Side-chain edits in a nanobody against a DUF1330 protein

The target is a DUF1330 domain-containing protein from Hyphomicrobiales. Its site is largely helical, with charged side chains beside a hydrophobic patch. All structures and outcomes here are computed, not measured.

Target sequence: MTKYLIEILLPAPDSDAHSRFDAVRSELTDKFGGATLYINAPAEGLWSEGGAIEKDRIIVVEVMADDLDREWWTSYRKALEIRFEQNEIVVRSTAIDRL

Starting nanobody, the first lead: EVQLLESGGGLVQPGGSLRLSCAASGFSIRLYIMSWVRQAPGKGPEWVSGINGILGRTYYADSVQGRFTISRDNSKNTLYLQMNSLRAEDTAVYYCARHRGLDPESIGDLSAIDSRGQGTLVTVSS

The predicted pose of the binder on its target:
């Protein structure tokens, strides 16, 4: 059955990040039944041990949906850009087969 | 099934107050832009007030600014309009409406509405 995997890439500043991410999780759980959050630290590696501890992180929010409501997602992305004070937030979708 | 049910209308004297309610079902109002729209007898629809569910921001038409307050209770999935200092020109059927998206620039745009209730009548008369 064809489904959609939607990924949202959010900045994760050091302070006060939990409340905004809790809101995103709550909103997407309400609309889709769940959301998975991952913390990514894209330049972090063992060779940069001392410098990577306090780097800004990107949180990836993952949602699986039966349909792709493009208008809602486009406008939600714009609302998140305002909430997170970003000129651009990446939202991407992939059509997938769920086994 | 998306449903919107307005209540709280009635007859009130000029200068009086009413509080309208809109019970929503089939969706969460916090995920959409919600509006109040009114239609006076013999006239076209007029956007009155809106709230962006995600941003929490409220908006008002010039004709009601300072007199009306839109609010919501997300736990009851209910939208409200507190109407104070009512005037005869506020007489209308008031509709609760859901917008299809969240674009703040569409907040006063009636063409952005994808659902509305059957309305509640407010009559302001001596």
């Amino acid at each position: 059955m064809t489904k959609y995997l939607i990924e949202i890439l959010l900045p994760a500043p050091d302070s006060d990040a939990h409340s905004r991410f809790d809101a995103v999780r709550s909103e997407l759980t309400d609309k889709f039944g769940g959301a998975t959050l991952y913390i990514n630290a894209p330049a972090e590696g063992l060779w940069s041990e001392g410098g990577a501890i306090e780097k800004d992180r990107i949180i990836v929010v993952e949602v699986m949906a039966d349909d792709l409501d493009r208008e809602w997602w486009t406008s939600y992305r714009k609302a998140l850009e305002i909430r997170f004070e970003q000129n651009e937030i990446v939202v991407r979708s992939t059509a997938i087969d769920r086994l | 099934e998306v449903q919107l049910l307005e209540s709280g209308g009635g007859l009130v004297q000029p200068g009086g107050s009413l509080r309208l309610s809109c019970a929503a079902s089939g969706f969460s109002i916090r995920l959409y832009i919600m509006s109040w729209v009114r239609q006076a007898p013999g006239k076209g629809p007029e956007w009155v007030s809106g709230i962006n569910g995600i941003l929490g921001r409220t908006y008002y038409a010039d004709s009601v600014q300072g007199r009306f307050t839109i609010s919501r209770d997300n736990s009851k999935n209910t939208l409200y309009l507190q109407m104070n200092s009512l005037r005869a020109e506020d007489t209308a059927v008031y509709y609760c409406a859901r917008h299809r998206g969240l674009d703040p620039e569409s907040i006063g745009d009636l063409s952005a509405i994808d659902s509305r209730g059957q309305g509640t009548l407010v009559t302001v008369s001596s």

Numbering runs sequentially along each chain, not by an antibody scheme. The binder's CDR1 lies against target Ser26, Glu27, Asp30, Lys31 and Trp72. CDR2 reaches target Glu27, Tyr76, Ala79, Ile82 and Arg83, while CDR3 follows the target from Glu71 to Lys78. Every edit is to the binder.

Introduced into CDR3, Pro104 to Leu gives a lower predicted affinity than the current lead. The proline only grazes target Ile82, yet the variant cannot be placed on the target with confidence. Proline restricts the backbone, so its value may lie in shaping the loop. It stays.

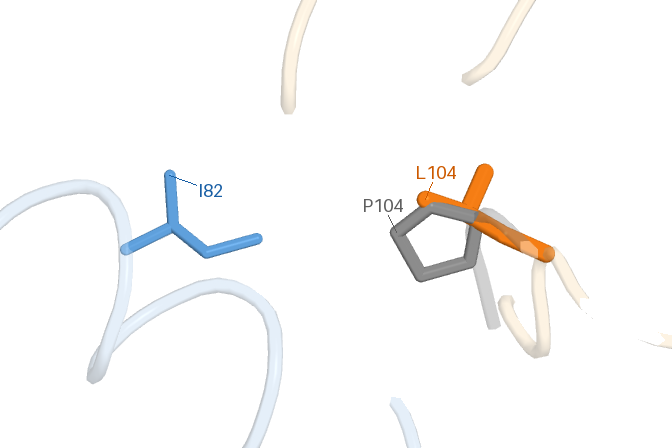
Pro104 to Leu beside target Ile82, with the old side chain gray, the new one orange and the target blue. Throughout, dashed lines are the polar contacts of just the one model drawn; the description keeps to bonds found in a majority of the models.

The sequence containing Leu31 to Phe, in CDR1, is predicted to bind far more loosely. The leucine rests against target Glu27, Asp30 and Lys31, and its backbone hydrogen-bonds to target Trp72. Phenylalanine yields no reliable complex, perhaps because a rigid ring fits that space poorly. Leucine is kept.

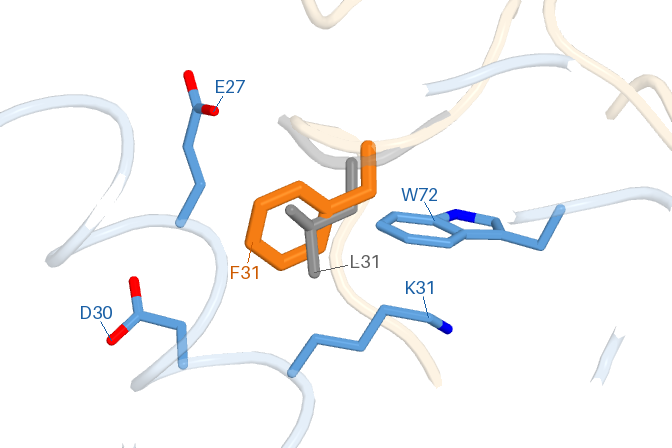
Leu31 to Phe, with target Glu27, Asp30, Lys31 and Trp72.

Once Leu102 to His is made in CDR3, the modelled interaction is undermined. The leucine nestles against target Trp72, Ser75 and Tyr76, with a hydrogen bond from its backbone to that serine. With histidine the binding mode is uncertain; a polar ring probably suits this aromatic surface less well. The edit is dropped.

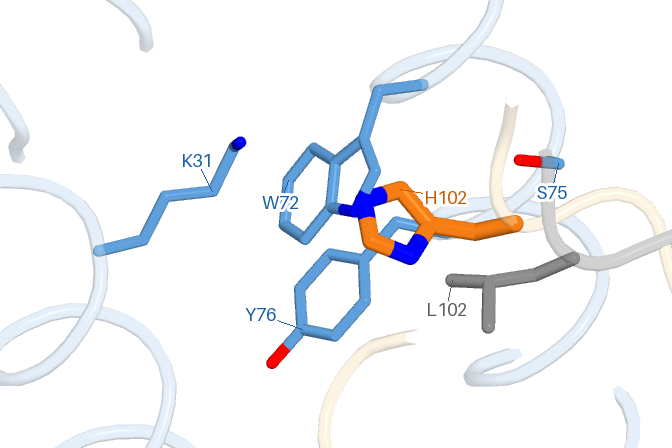
Leu102 to His, overlaid on the earlier design's pose, with target Lys31, Trp72, Ser75 and Tyr76.

Ser106 to Lys, also in CDR3, is predicted to bind more tightly than the current lead. Neither side chain keeps a steady contact with the target, so the interface does not explain the gain. Longer-range electrostatics or an effect on the loop is possible. Lys106 is carried forward.

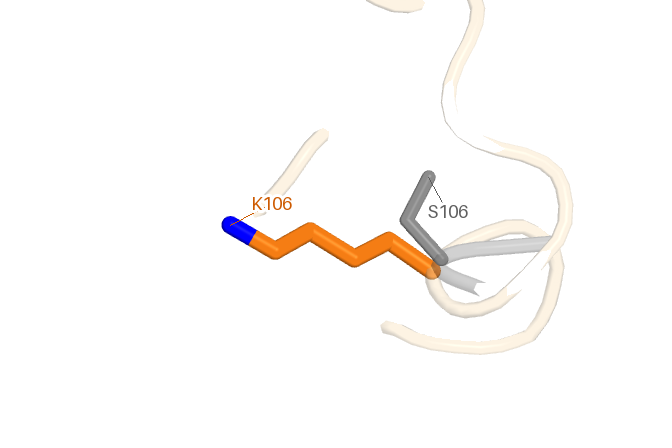
Ser106 to Lys, with no target residue close enough to draw.

With Arg30 to Ser in CDR1, predicted binding comes out far weaker than for the current lead. The arginine forms a salt bridge with target Asp30, hydrogen-bonds to both the side chain and backbone of target Ser26, and lies along target Glu27. Short, neutral serine presumably cannot span this network, and no dependable pose emerges. Arginine stays.

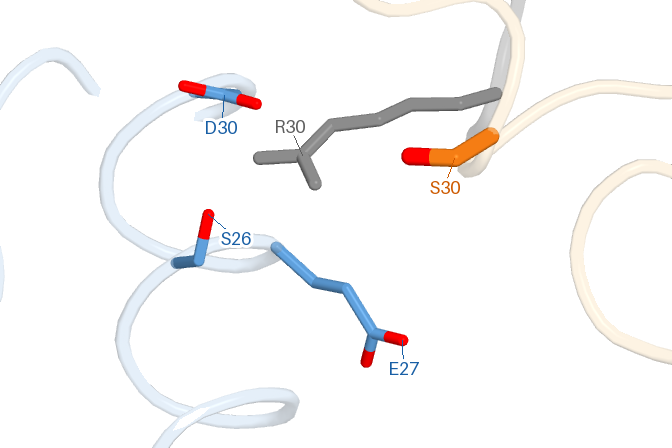
Arg30 to Ser, with target Ser26, Glu27 and Asp30.

The computed outcome for Leu102 to Trp, against the current lead, is a large loss. Leucine's fit against target Trp72, Ser75 and Tyr76 gives way to an unsettled model. Hydrophobicity alone seems insufficient, and the indole is probably too bulky here. The lead is unchanged.

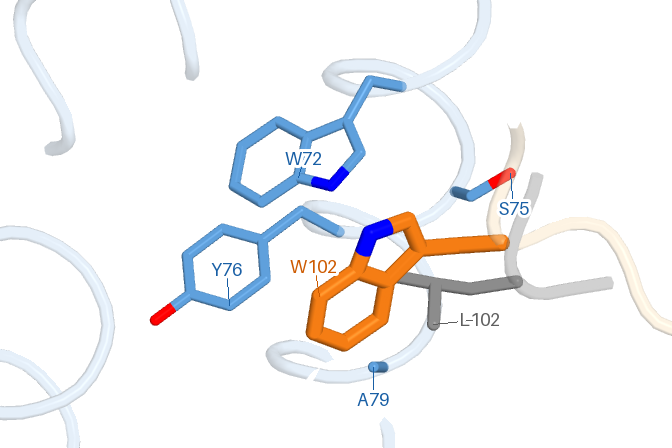
Leu102 to Trp, with target Trp72, Ser75, Tyr76 and Ala79.

Introduced into the binder, Leu31 to Asp severely compromises predicted affinity. The variant has no convincing placement, but a carboxylate in the leucine's spot would sit beside target Glu27 and Asp30, where repulsion is likely. Taken with phenylalanine, this suggests a need for a moderately sized nonpolar side chain, and leucine remains.

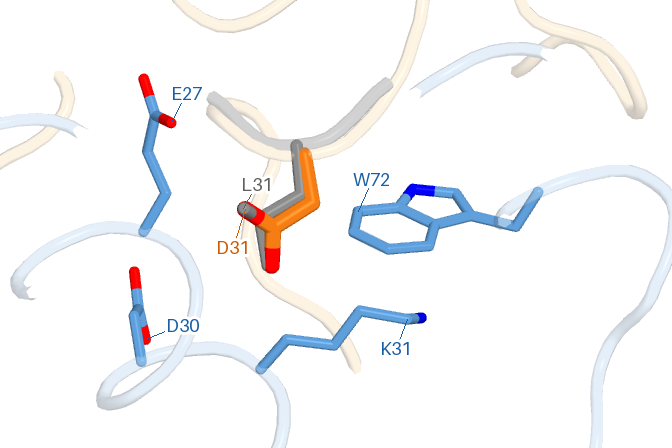
Leu31 to Asp, overlaid on the earlier design's pose, with target Glu27, Asp30, Lys31 and Trp72.

The sequence containing Arg30 to His is expected to bind much more loosely. Histidine can donate a hydrogen bond, but it is shorter than arginine and mostly uncharged at neutral pH. It probably cannot engage target Ser26 and Asp30 together, and its complex is poorly defined. The edit is set aside.

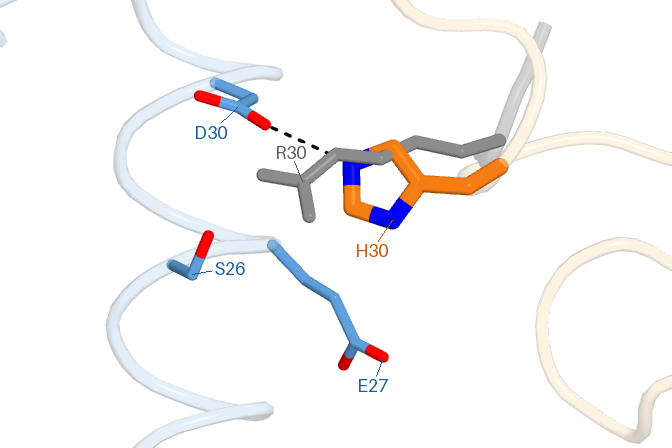
Arg30 to His, with target Ser26, Glu27 and Asp30.

Once Leu55 to Phe is made in CDR2, the predicted interaction is badly weakened. The leucine covers target Ala79 and Ile82, a small aliphatic patch on the helix. Phenylalanine is also nonpolar, yet leaves the docking in doubt, which points to size or shape as the problem. Leucine is retained.

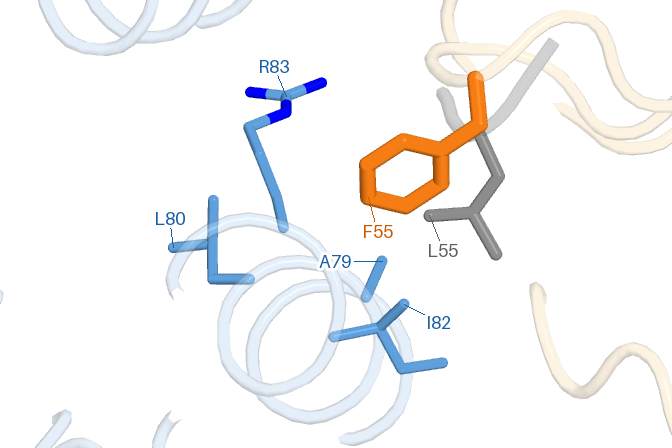
Leu55 to Phe, overlaid on the earlier design's pose, with target Ala79, Leu80, Ile82 and Arg83.

Gly101 to Ala, in CDR3, is modelled as binding far more loosely than the current lead. The glycine only skims target Glu71 and Ser75, but one added methyl leaves no trustworthy pose. There may be no room for it, or the loop may need backbone angles that favor glycine. Glycine stays.

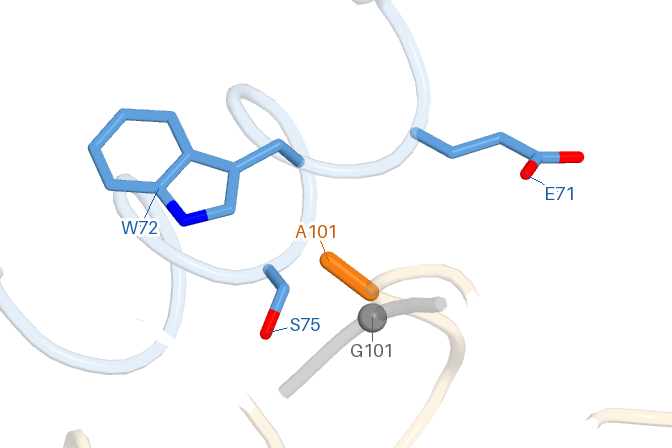
Gly101 to Ala, with target Glu71, Trp72 and Ser75.

With Arg57 to Tyr in CDR2, predicted binding comes out stronger than for the current lead. Both residues merely brush target Ile82, so no new contact accounts for the result. A neutral aromatic side chain may suit the edge of this hydrophobic patch better than a charge. Tyr57 joins Lys106 in the lead.

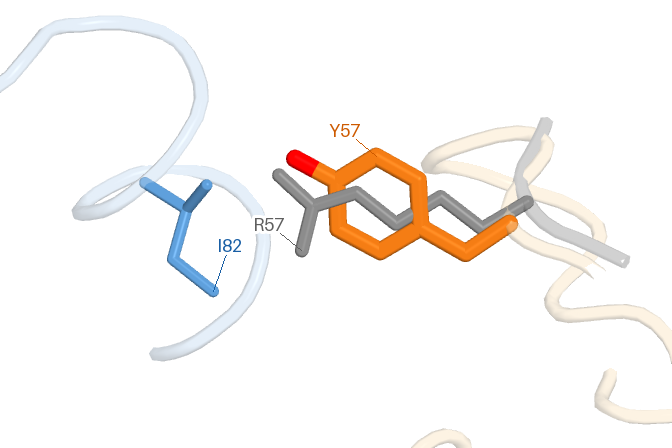
Arg57 to Tyr, with target Ile82.

The predicted outcome for Arg30 to Gly is a heavy loss against the current lead. Glycine removes the side chain that bonded to target Ser26 and Asp30, and the binder finds no clear seat. Serine, histidine and glycine all fare badly, suggesting that arginine's combination of reach and charge matters. It is kept.

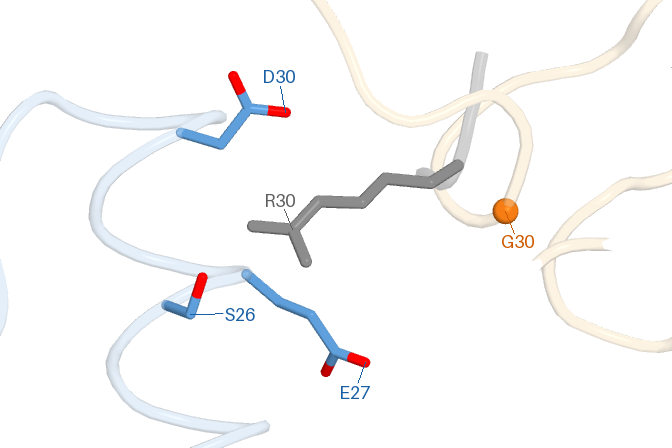
Arg30 to Gly, with target Ser26, Glu27 and Asp30.

Introduced into CDR3, Arg100 to Tyr sharply lowers predicted affinity. The arginine leans on target Glu71 and forms a salt bridge with it. Tyrosine has no positive charge to offer that carboxylate, a likely reason why the variant cannot be reliably positioned. The lead keeps arginine.

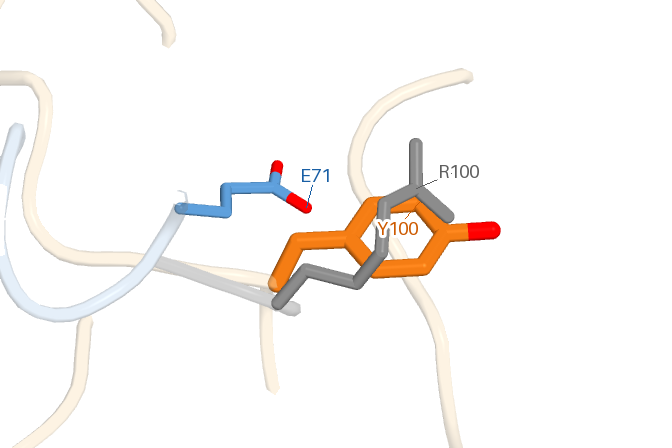
Arg100 to Tyr, with target Glu71.

The sequence containing Ile113 to Phe, in CDR3, is computed to bind more loosely. Neither residue touches the target consistently, so contacts offer no explanation. The larger ring might disturb how the loop sits on the rest of the nanobody. Isoleucine remains.

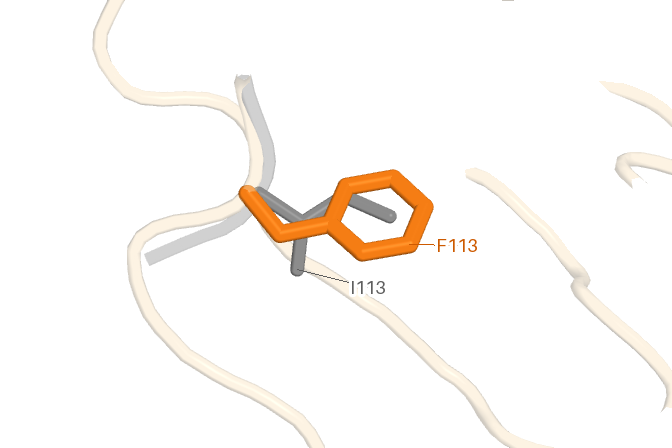
Ile113 to Phe, with no target residue near enough to show.

Once Ser28 to Lys is made in CDR1, the modelled interaction is weakened. In the current lead the serine makes only glancing contact with target Asp30, and lysine does no more despite its complementary charge. Meanwhile binder Arg30 loses its hydrogen bond to the backbone of target Ser26, so lysine may unsettle that neighbor. Serine stays.

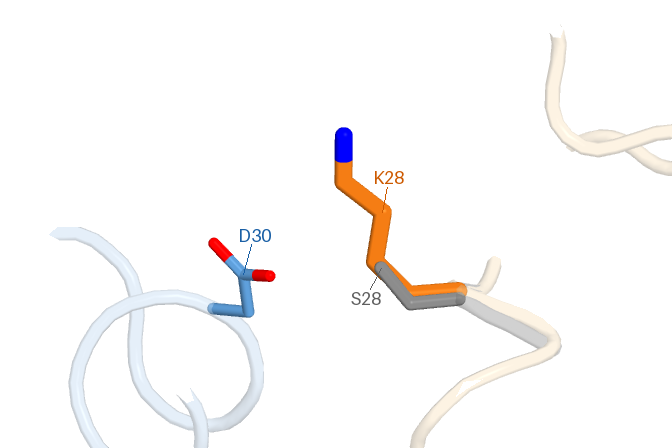
Ser28 to Lys, with target Asp30.

Asn52 to His, in CDR2, is predicted to bind far more tightly than the current lead. The asparagine has no lasting target contact, whereas histidine just reaches target Ala79. So light a touch hardly explains so large a gain; the ring may also fill space or steady the loop. His52 is carried forward.

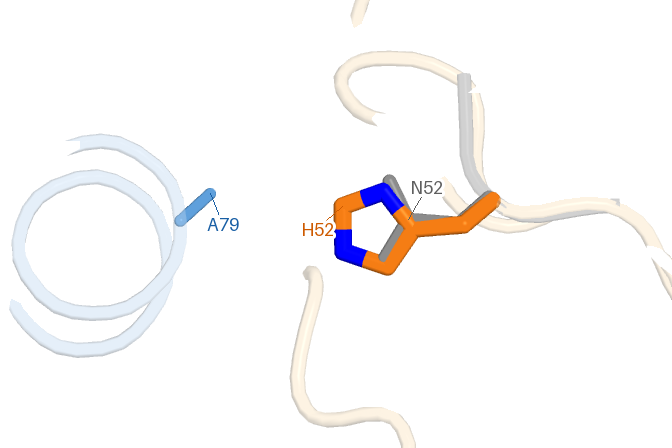
Asn52 to His, with target Ala79.

With His52 to Met, computed binding comes out far weaker than for the current lead. Histidine's light contact with target Ala79 is replaced by an uncertain binding mode. Methionine is long enough to reach, so the comparison with both it and asparagine suggests that the flat, polar ring itself matters. Histidine is retained.

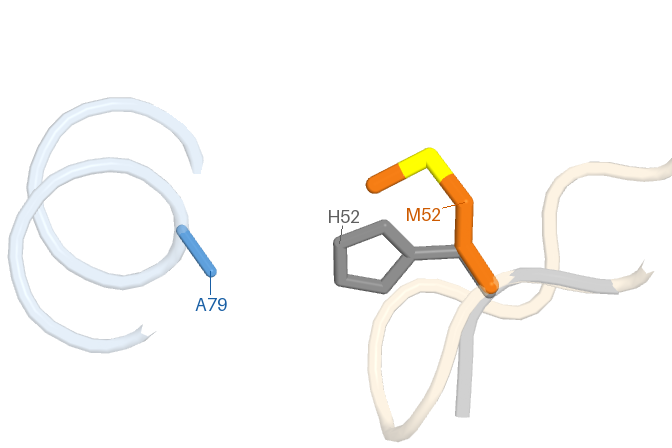
His52 to Met, overlaid on the earlier design's pose, with target Ala79.

The predicted outcome for Leu102 to Asn, relative to the current lead, is a loss. Asparagine still lies against target Ser75 and keeps the backbone hydrogen bond to it, but gives up the packing against target Trp72 and Tyr76. Alongside histidine and tryptophan, this argues for a medium-sized aliphatic side chain. Leucine stays.

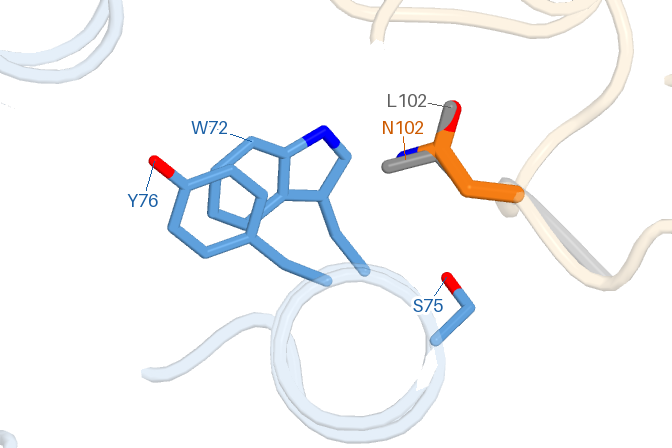
Leu102 to Asn, with target Trp72, Ser75 and Tyr76.

The best design of the series combines Asn52 to His, Arg57 to Tyr and Ser106 to Lys. It is predicted to bind far better than the start, with a confidently modelled interface. Its main contacts match the starting ones, except that a salt bridge from binder Asp103 to target Lys78 is no longer among them.

Final sequence: EVQLLESGGGLVQPGGSLRLSCAASGFSIRLYIMSWVRQAPGKGPEWVSGIHGILGYTYYADSVQGRFTISRDNSKNTLYLQMNSLRAEDTAVYYCARHRGLDPEKIGDLSAIDSRGQGTLVTVSS

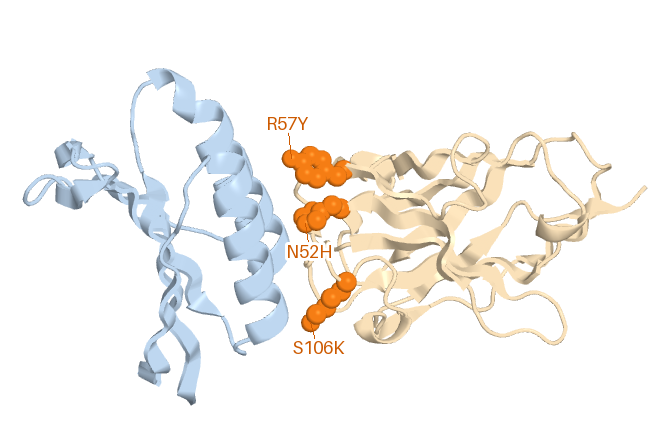
The whole final complex, with the target pale blue, the binder pale orange and side chains that differ from the start as orange spheres.

Against this target, the predictions favor arginines facing the acidic residues: binder Arg30 at target Asp30 and Ser26, and binder Arg100 at target Glu71. They favor leucine-sized nonpolar side chains at binder position 31, against target Glu27, Asp30 and Lys31; at 55, against target Ala79 and Ile82; and at 102, against target Trp72 and Tyr76. Binder Tyr32 and Ile54 also supply packing and hydrogen bonds, though neither is varied here.

Around that core, the models prefer a binder with His52, Tyr57 and Lys106, for reasons the contacts leave largely open, and with Ser28, Gly101, Pro104 and Ile113 left in place. They disfavor trading the salt-bridging arginines for neutral residues, enlarging the interface leucines to aromatics, and putting polar side chains at positions 31 or 102.